Student: The target is protein S100-A10, a small helical partner of annexin A2.
Target sequence: MPSQLEHAMETLMFTFHKYAGDKEHLAKEDLRALMDKEFPGFLENQRDPNALDRILRDVEQSRDGRVGFQGFFSLVAGLTIACN
Starting nanobody: QVQLQESGGGLVQAGGSLRLSCAASGRTDSIDQMAWFRQTPGKEREFVAAINKSGDRTLYADSVKGRLTISRGNAKNTVSLQMNVLKPDDTAVYYCAAIVLVSLELKRYWGQGTQVTVSS

Structure prediction before any mutation:
Amino acid sequence: MPSQLEHAMETLMFTFHKYAGDKEHLAKEDLRALMDKEFPGFLENQRDPNALDRILRDVEQSRDGRVGFQGFFSLVAGLTIACN
Amino acid sequence: QVQLQESGGGLVQAGGSLRLSCAASGRTDSIDQMAWFRQTPGKEREFVAAINKSGDRTLYADSVKGRLTISRGNAKNTVSLQMNVLKPDDTAVYYCAAIVLVSLELKRYWGQGTQVTVSS
């Protein structure tokens, strides 16, 4: 039987596919859509018009505006820490 | 290496139903998830639905919730897409995908696609 941790990992994979589409990465607009839908209000609460660009720079791996699954995993980890 | 074969596409009137199937072969023991995507003419391929290995957890695009259902087939490493109350906007080439996670990288293998055409 899959554990709750395995189910969480499956959810992360599902979520990535939903927003990345046929790409192997999230582009900036995909990340915006993901944040608005899955973490409603988060970007607005940052009180920074550049918040999304700052987040993108923290999680992109090659400074190309692309967030692979590893970067997405890092995003989720960072959000978990920030919300506590 | 994973190979995927879609089937079940065709022409159907609006309000009708179709069932798509996809079978994976090759190195199928590493497949973590399977999914359906679709592509309408002149647009990029979009996510439709995904299902985990055991078949008990799924995710759907908002645009298809309640009308399309992904499920595991009877044969190992197969998936189906039950499509109900079809609309002309559902007209697309439907692609099956197999998803493999290796070291936090997602690799995807694609089928050739199957055409679904919904007439009014």
Where is the site?

Tutor: Mainly on the target's helix from H7 to K18, the following G21–E24 loop, and a second helical patch at F69, Q70 and F73. All structures and binding changes here are computed, and none is confirmed by measurement. Numbering is sequential along each chain, not by an antibody scheme. Each step substitutes binder residues in the best design so far, and only improvements carry forward.

Student: Any binding penalty from I51L/R57I/L106W?

Tutor: Yes, a large predicted penalty, with no reliable pose. Isoleucine cannot reproduce CDR2 R57's salt bridge to target E10 or its hydrogen bond to T11. Tryptophan may also crowd the hydrophobic patch that CDR3's L106 covers.

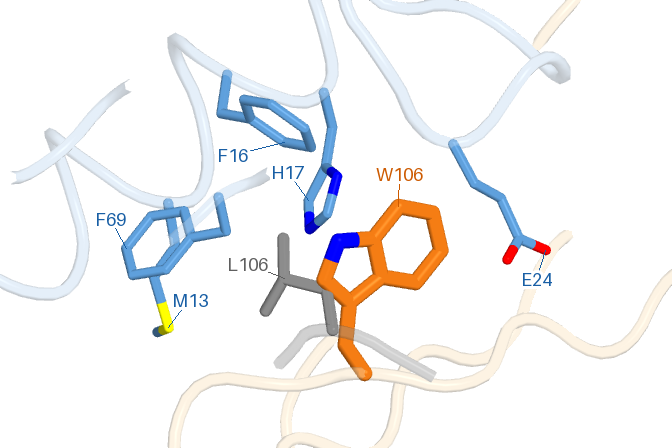
L106W near target M13, F16, H17 and F69, with the old side chain gray, the new orange and the target blue. Each close-up shows one of several predicted models, with close polar atoms joined by dashes; some don't hold up in repeat predictions, and the text doesn't count them.

Student: Is A50Y/R108Y likely to make the binder stickier?

Tutor: No, likely less sticky, and its placement is uncertain. CDR2's small A50 lies against target F14, where tyrosine may not fit. CDR3's R108 hydrogen-bonds to the target backbone at G21–K23, which a ring cannot readily imitate.

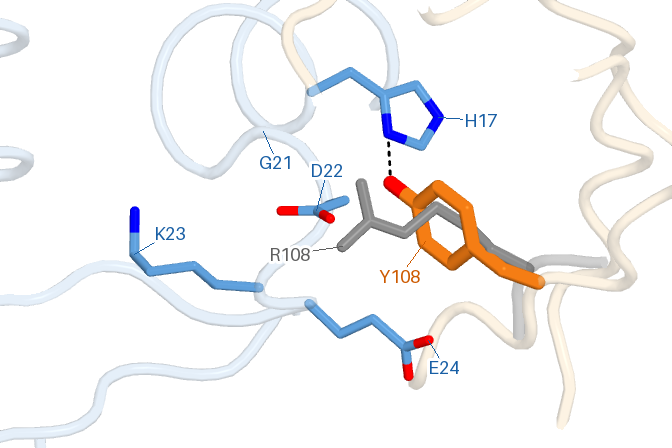
R108Y near target H17 and the G21–E24 loop.

Student: What is your best estimate for R57N/V100E?

Tutor: It strengthens binding, by this estimate, and both substitutions carry forward. N57 gives up the salt bridge but hydrogen-bonds to target E10 and the H7 backbone, and touches F14. The binder's D56 also gains a hydrogen bond to H7. A compact amide seems to suit this helix, though CDR3's E100, without a lasting contact, could help indirectly.

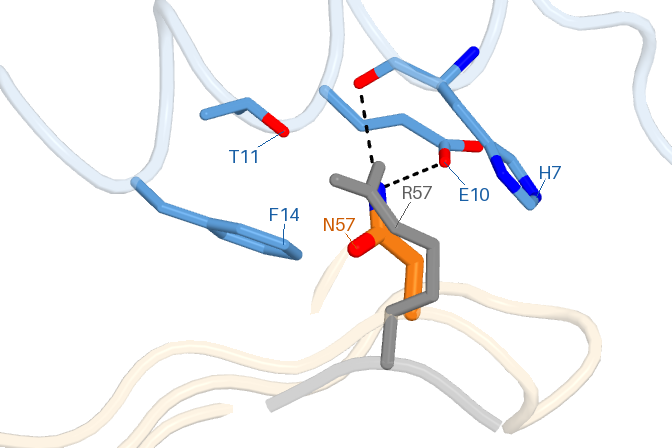
R57N beside target H7, E10, T11 and F14.

Student: Is K53R/S54R/R108Y a gain, a loss or neutral?

Tutor: Neutral, as predicted. In CDR2, R53 stays clear of the target while R54 adds a salt bridge to E10. Y108 trades the loop backbone bonds for contacts with target H17 and E24. Gains and losses may cancel.

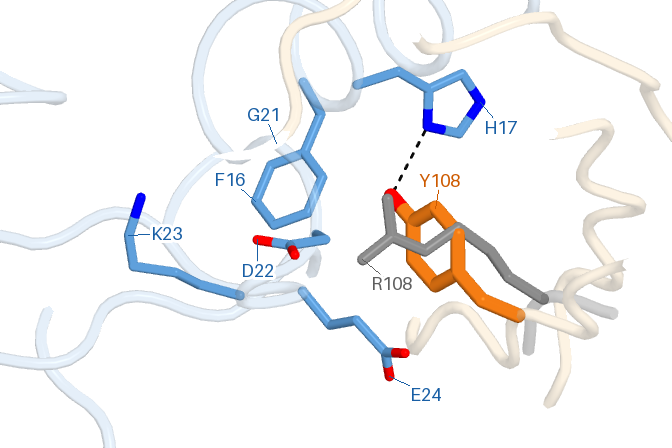
R108Y among target F16, H17 and G21–E24.

Student: Does L101V/L104I give better affinity than the best design so far?

Tutor: No, poorer predicted affinity. In CDR3, the shorter V101 keeps target M13 but loses F69, while I104 touches Q70 just as leucine does. Reach at position 101 probably matters.

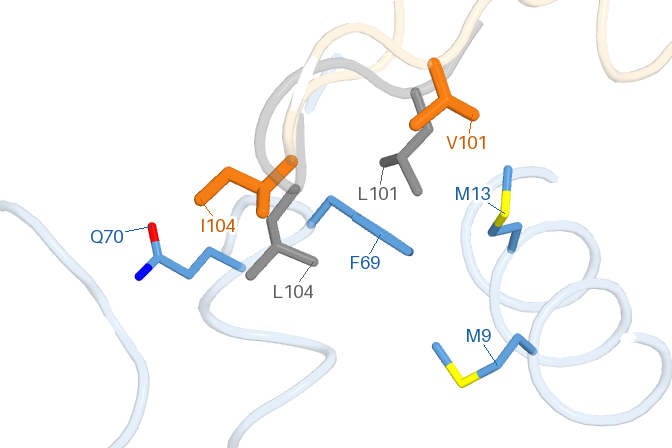
L101V/L104I near target M9, M13, F69 and Q70.

Student: Does T58Y/I99T carry a penalty?

Tutor: Yes, a predicted one. Position 58 only grazes target F14 either way. CDR3's I99 rests on target H17, which the smaller, polar threonine hardly reaches, and framework F47 loses H17 too. Poorer coverage of that ring may be the cost.

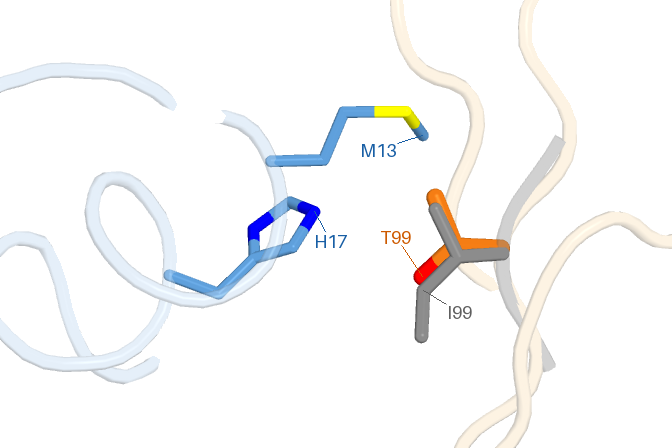
I99T near target M13 and H17.

Student: Is D56R/N57H likely to be stickier?

Tutor: No, likely less sticky. H57 hydrogen-bonds to target H7, E10 and T11, but the bond to H7's backbone goes, and R56 loses aspartate's contacts with P2 and H7. The new bonds apparently don't compensate.

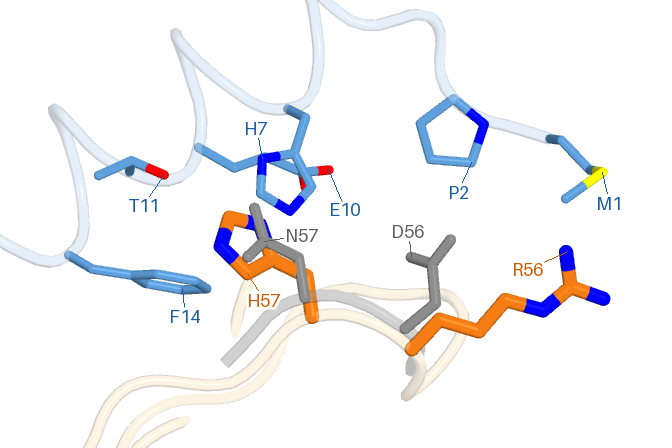
D56R/N57H near target P2, H7, E10, T11 and F14.

Student: Would S54Y/L104W/L106F strengthen, weaken or preserve binding?

Tutor: Strengthen it greatly, by this estimate, so all three join N57 and E100. W104 spreads over target F69, Q70 and F73, where leucine touches only Q70. F106 keeps M13, F16, H17 and F69, and Y54 keeps P2. Broad aromatic faces plausibly cover this hydrophobic surface better, though no substitution earns the credit alone.

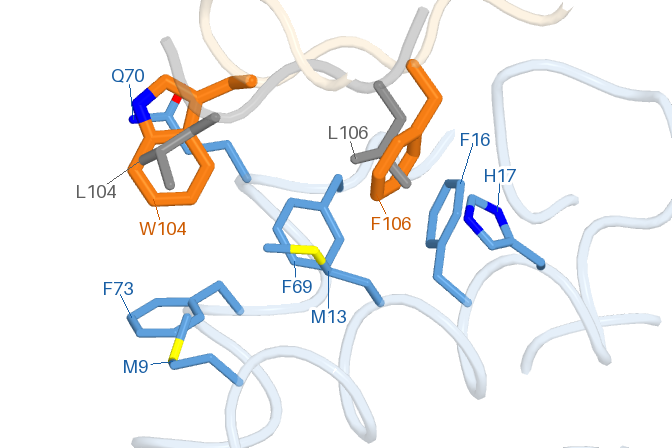
L104W/L106F against target M13, F16, H17, F69, Q70 and F73.

Student: How would you label D56F/N57S/R108S?

Tutor: A large predicted loss, without a trustworthy pose. Phenylalanine cannot make D56's hydrogen bond to target H7, and the serines are probably too short to replace N57 on the helix and R108 at the loop.

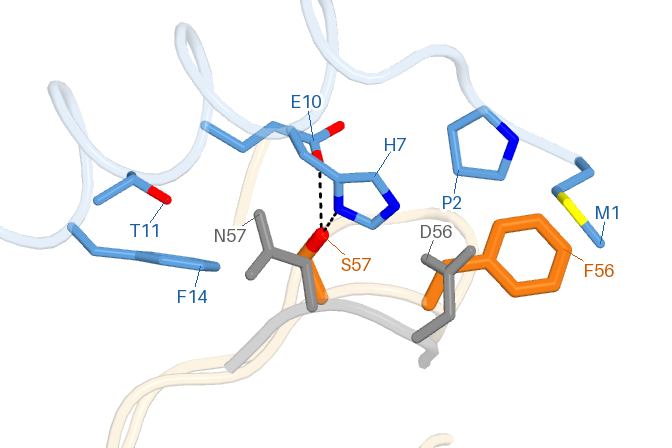
D56F/N57S near target P2, H7, E10, T11 and F14.

Student: Does I51Y/I99T improve affinity?

Tutor: No, predicted affinity is far poorer, and the pose is unresolved. Threonine again replaces the isoleucine covering target H17. The binder's I51 only brushes target F14, so tyrosine there might instead disturb the nanobody's own fold.

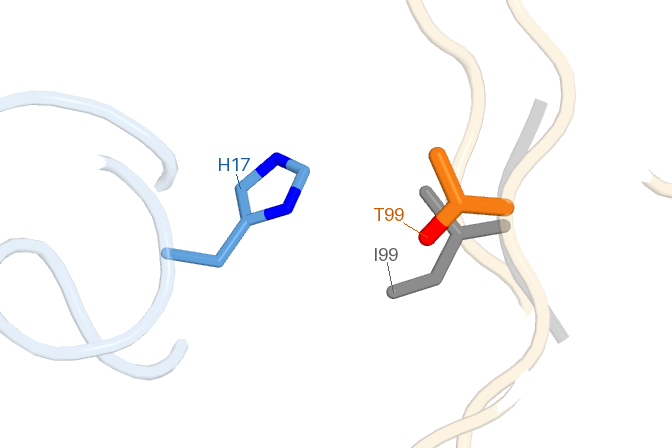
I99T beside target H17.

Student: Any penalty from I51M/D56T/R108G?

Tutor: Yes, a large one is predicted. M51 stays marginal, T56 scarcely reaches target P2 and H7, and G108 lets go of the loop. Losing polar anchors at both ends of the site probably explains it.

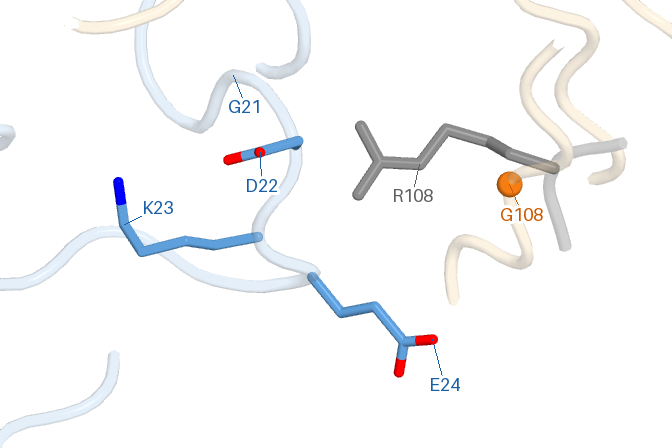
R108G beside target G21–E24.

Student: Should D56S/L101S/F106Y make it stickier?

Tutor: No, likely far less sticky. S56 loses its bond to target H7, S101 leaves M13 and F69, and Y106 keeps only F69. The hydroxyls may suit this greasy patch poorly. A new salt bridge from framework E44 to target K23 doesn't rescue the design.

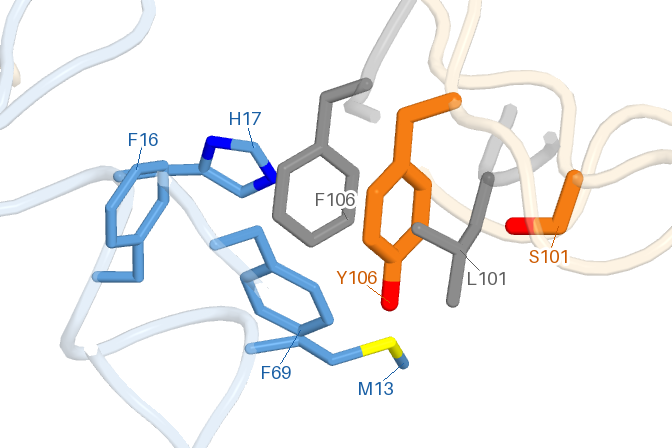
L101S/F106Y near target M13, F16, H17 and F69.

Student: What do you estimate for N57M/W104L/F106L?

Tutor: Much weaker binding, by this estimate. M57 still touches the helix but without asparagine's hydrogen bonds. L104 loses target F69 and F73, while L106 keeps the same neighbors. Both polar pairing and aromatic coverage shrink.

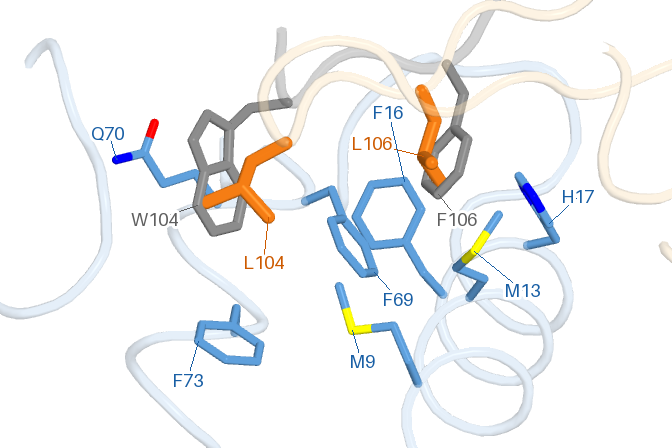
W104L/F106L near target M13, F16, H17, F69, Q70 and F73.

Student: Gain, loss or neutral for N57I/W104L/F106L?

Tutor: A large predicted loss, with no dependable pose to inspect. Isoleucine's side chain cannot hydrogen-bond to target E10 or T11, and the leucines again offer less surface than the rings they replace.

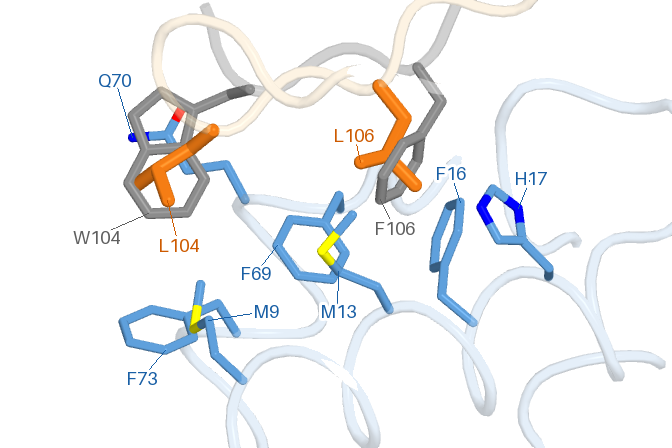
W104L/F106L beside target M13, F16, H17, F69, Q70 and F73.

Student: Does N57R/W104L/F106L beat the best design so far on affinity?

Tutor: No, it is predicted to be far poorer. R57 restores the salt bridge to target E10, L104 still reaches F69, Q70 and F73, and L106 loses H17. So much survives that contacts explain little. Still, the leucine pair fares badly with every residue tried at 57, suggesting the aromatics matter.

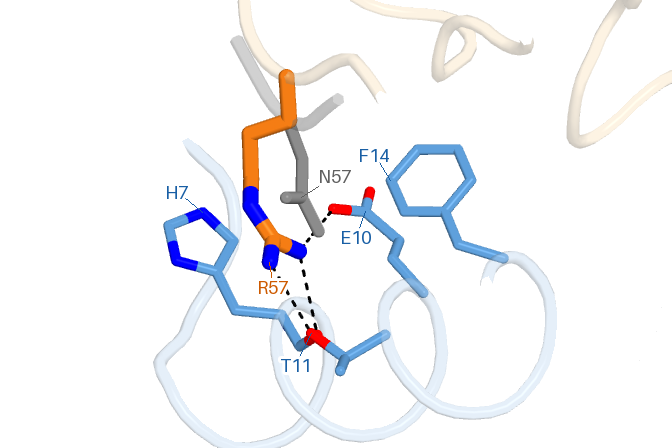
N57R beside target H7, E10, T11 and F14.

Student: Is there a penalty for D56I/L59V?

Tutor: Yes, a large predicted penalty, and the placement is unreliable. Isoleucine cannot keep D56's bond to target H7. CDR2's L59 spans target F14, T15 and K18, possibly too far for valine.

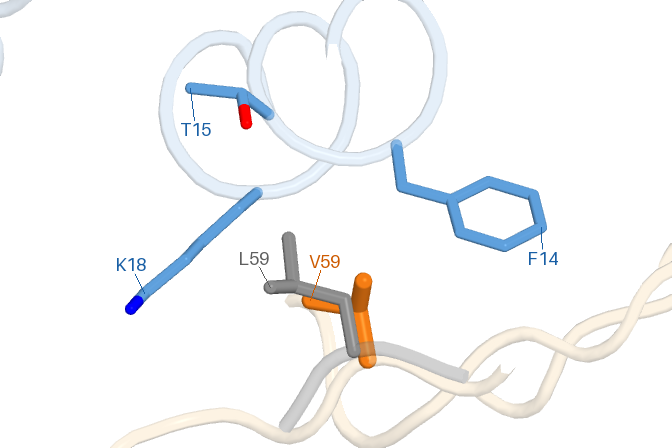
L59V near target F14, T15 and K18.

Student: Is N52E/R108Y likely to stick better?

Tutor: No, likely much worse, with no convincing pose. CDR2's N52 hydrogen-bonds to target E10, so glutamate would put like charges together. Y108 appears earlier in a neutral step, which makes E52 the likelier culprit without proving it.

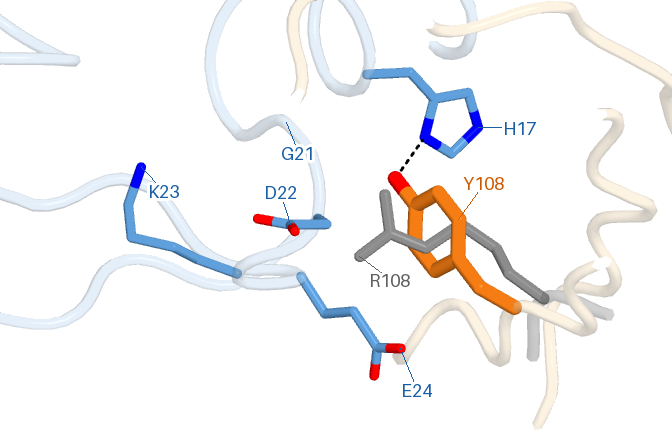
R108Y beside target H17 and G21–E24.

Student: And your estimate for I51V/I99H/F106T?

Tutor: It weakens binding, by this estimate. V51 remains peripheral, H99 only grazes target H17, and T106 loses hold of M13, F16, H17 and F69. The hydrophobic center seems left uncovered.

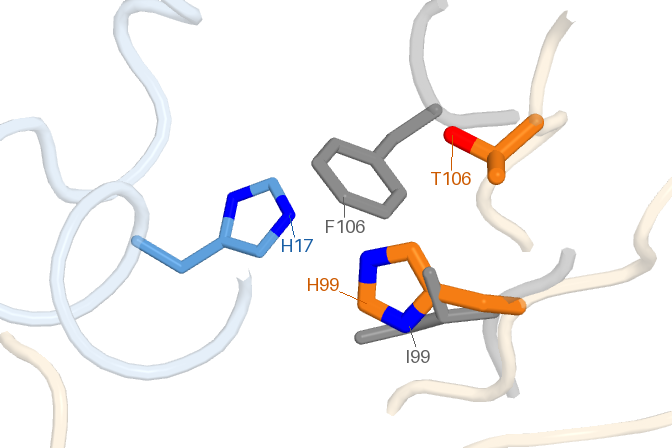
I99H/F106T near target H17, with the old binder overlaid on the new pose.

Student: Which label fits L59D/R108N?

Tutor: A predicted loss. D59 forms a salt bridge to target K18, but framework D62 loses its own, and the T15 contact goes. N108 touches E24 instead of bonding to the loop backbone. The added charge seems merely to relocate a pairing.

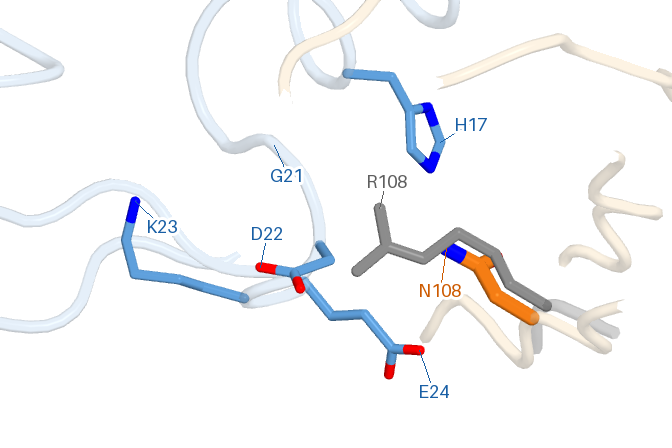
R108N near target H17 and G21–E24.

Student: Which design is best overall, and what does this target want?

Tutor: The one carrying S54Y/R57N/V100E/L104W/L106F. It is predicted to bind far better than the start, with moderate confidence in its interface.
Final sequence: QVQLQESGGGLVQAGGSLRLSCAASGRTDSIDQMAWFRQTPGKEREFVAAINKYGDNTLYADSVKGRLTISRGNAKNTVSLQMNVLKPDDTAVYYCAAIELVSWEFKRYWGQGTQVTVSS

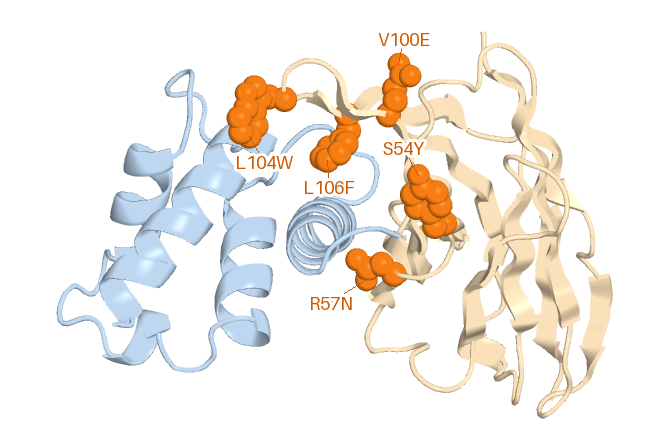
The final complex, with the target pale blue, the binder pale orange and substituted side chains as orange spheres.

Tutor: The predictions favor hydrophobic coverage by CDR3: I99 on target H17, L101 on M13 and F69, W104 across F69, Q70 and F73, and F106 over M13, F16, H17 and F69. In CDR2, they favor hydrogen-bonding N52, D56 and N57 against target H7, E10 and T11, with L59 over F14. At the edges, the binder's R108 holds the loop backbone and D62 pairs with target K18 and K37.

They disfavor small or polar replacements in the hydrophobic center, greasy ones at binder positions 56 and 57, bulk at 50, and an acid at 52. Because substitutions come in groups, each single-position preference remains an inference.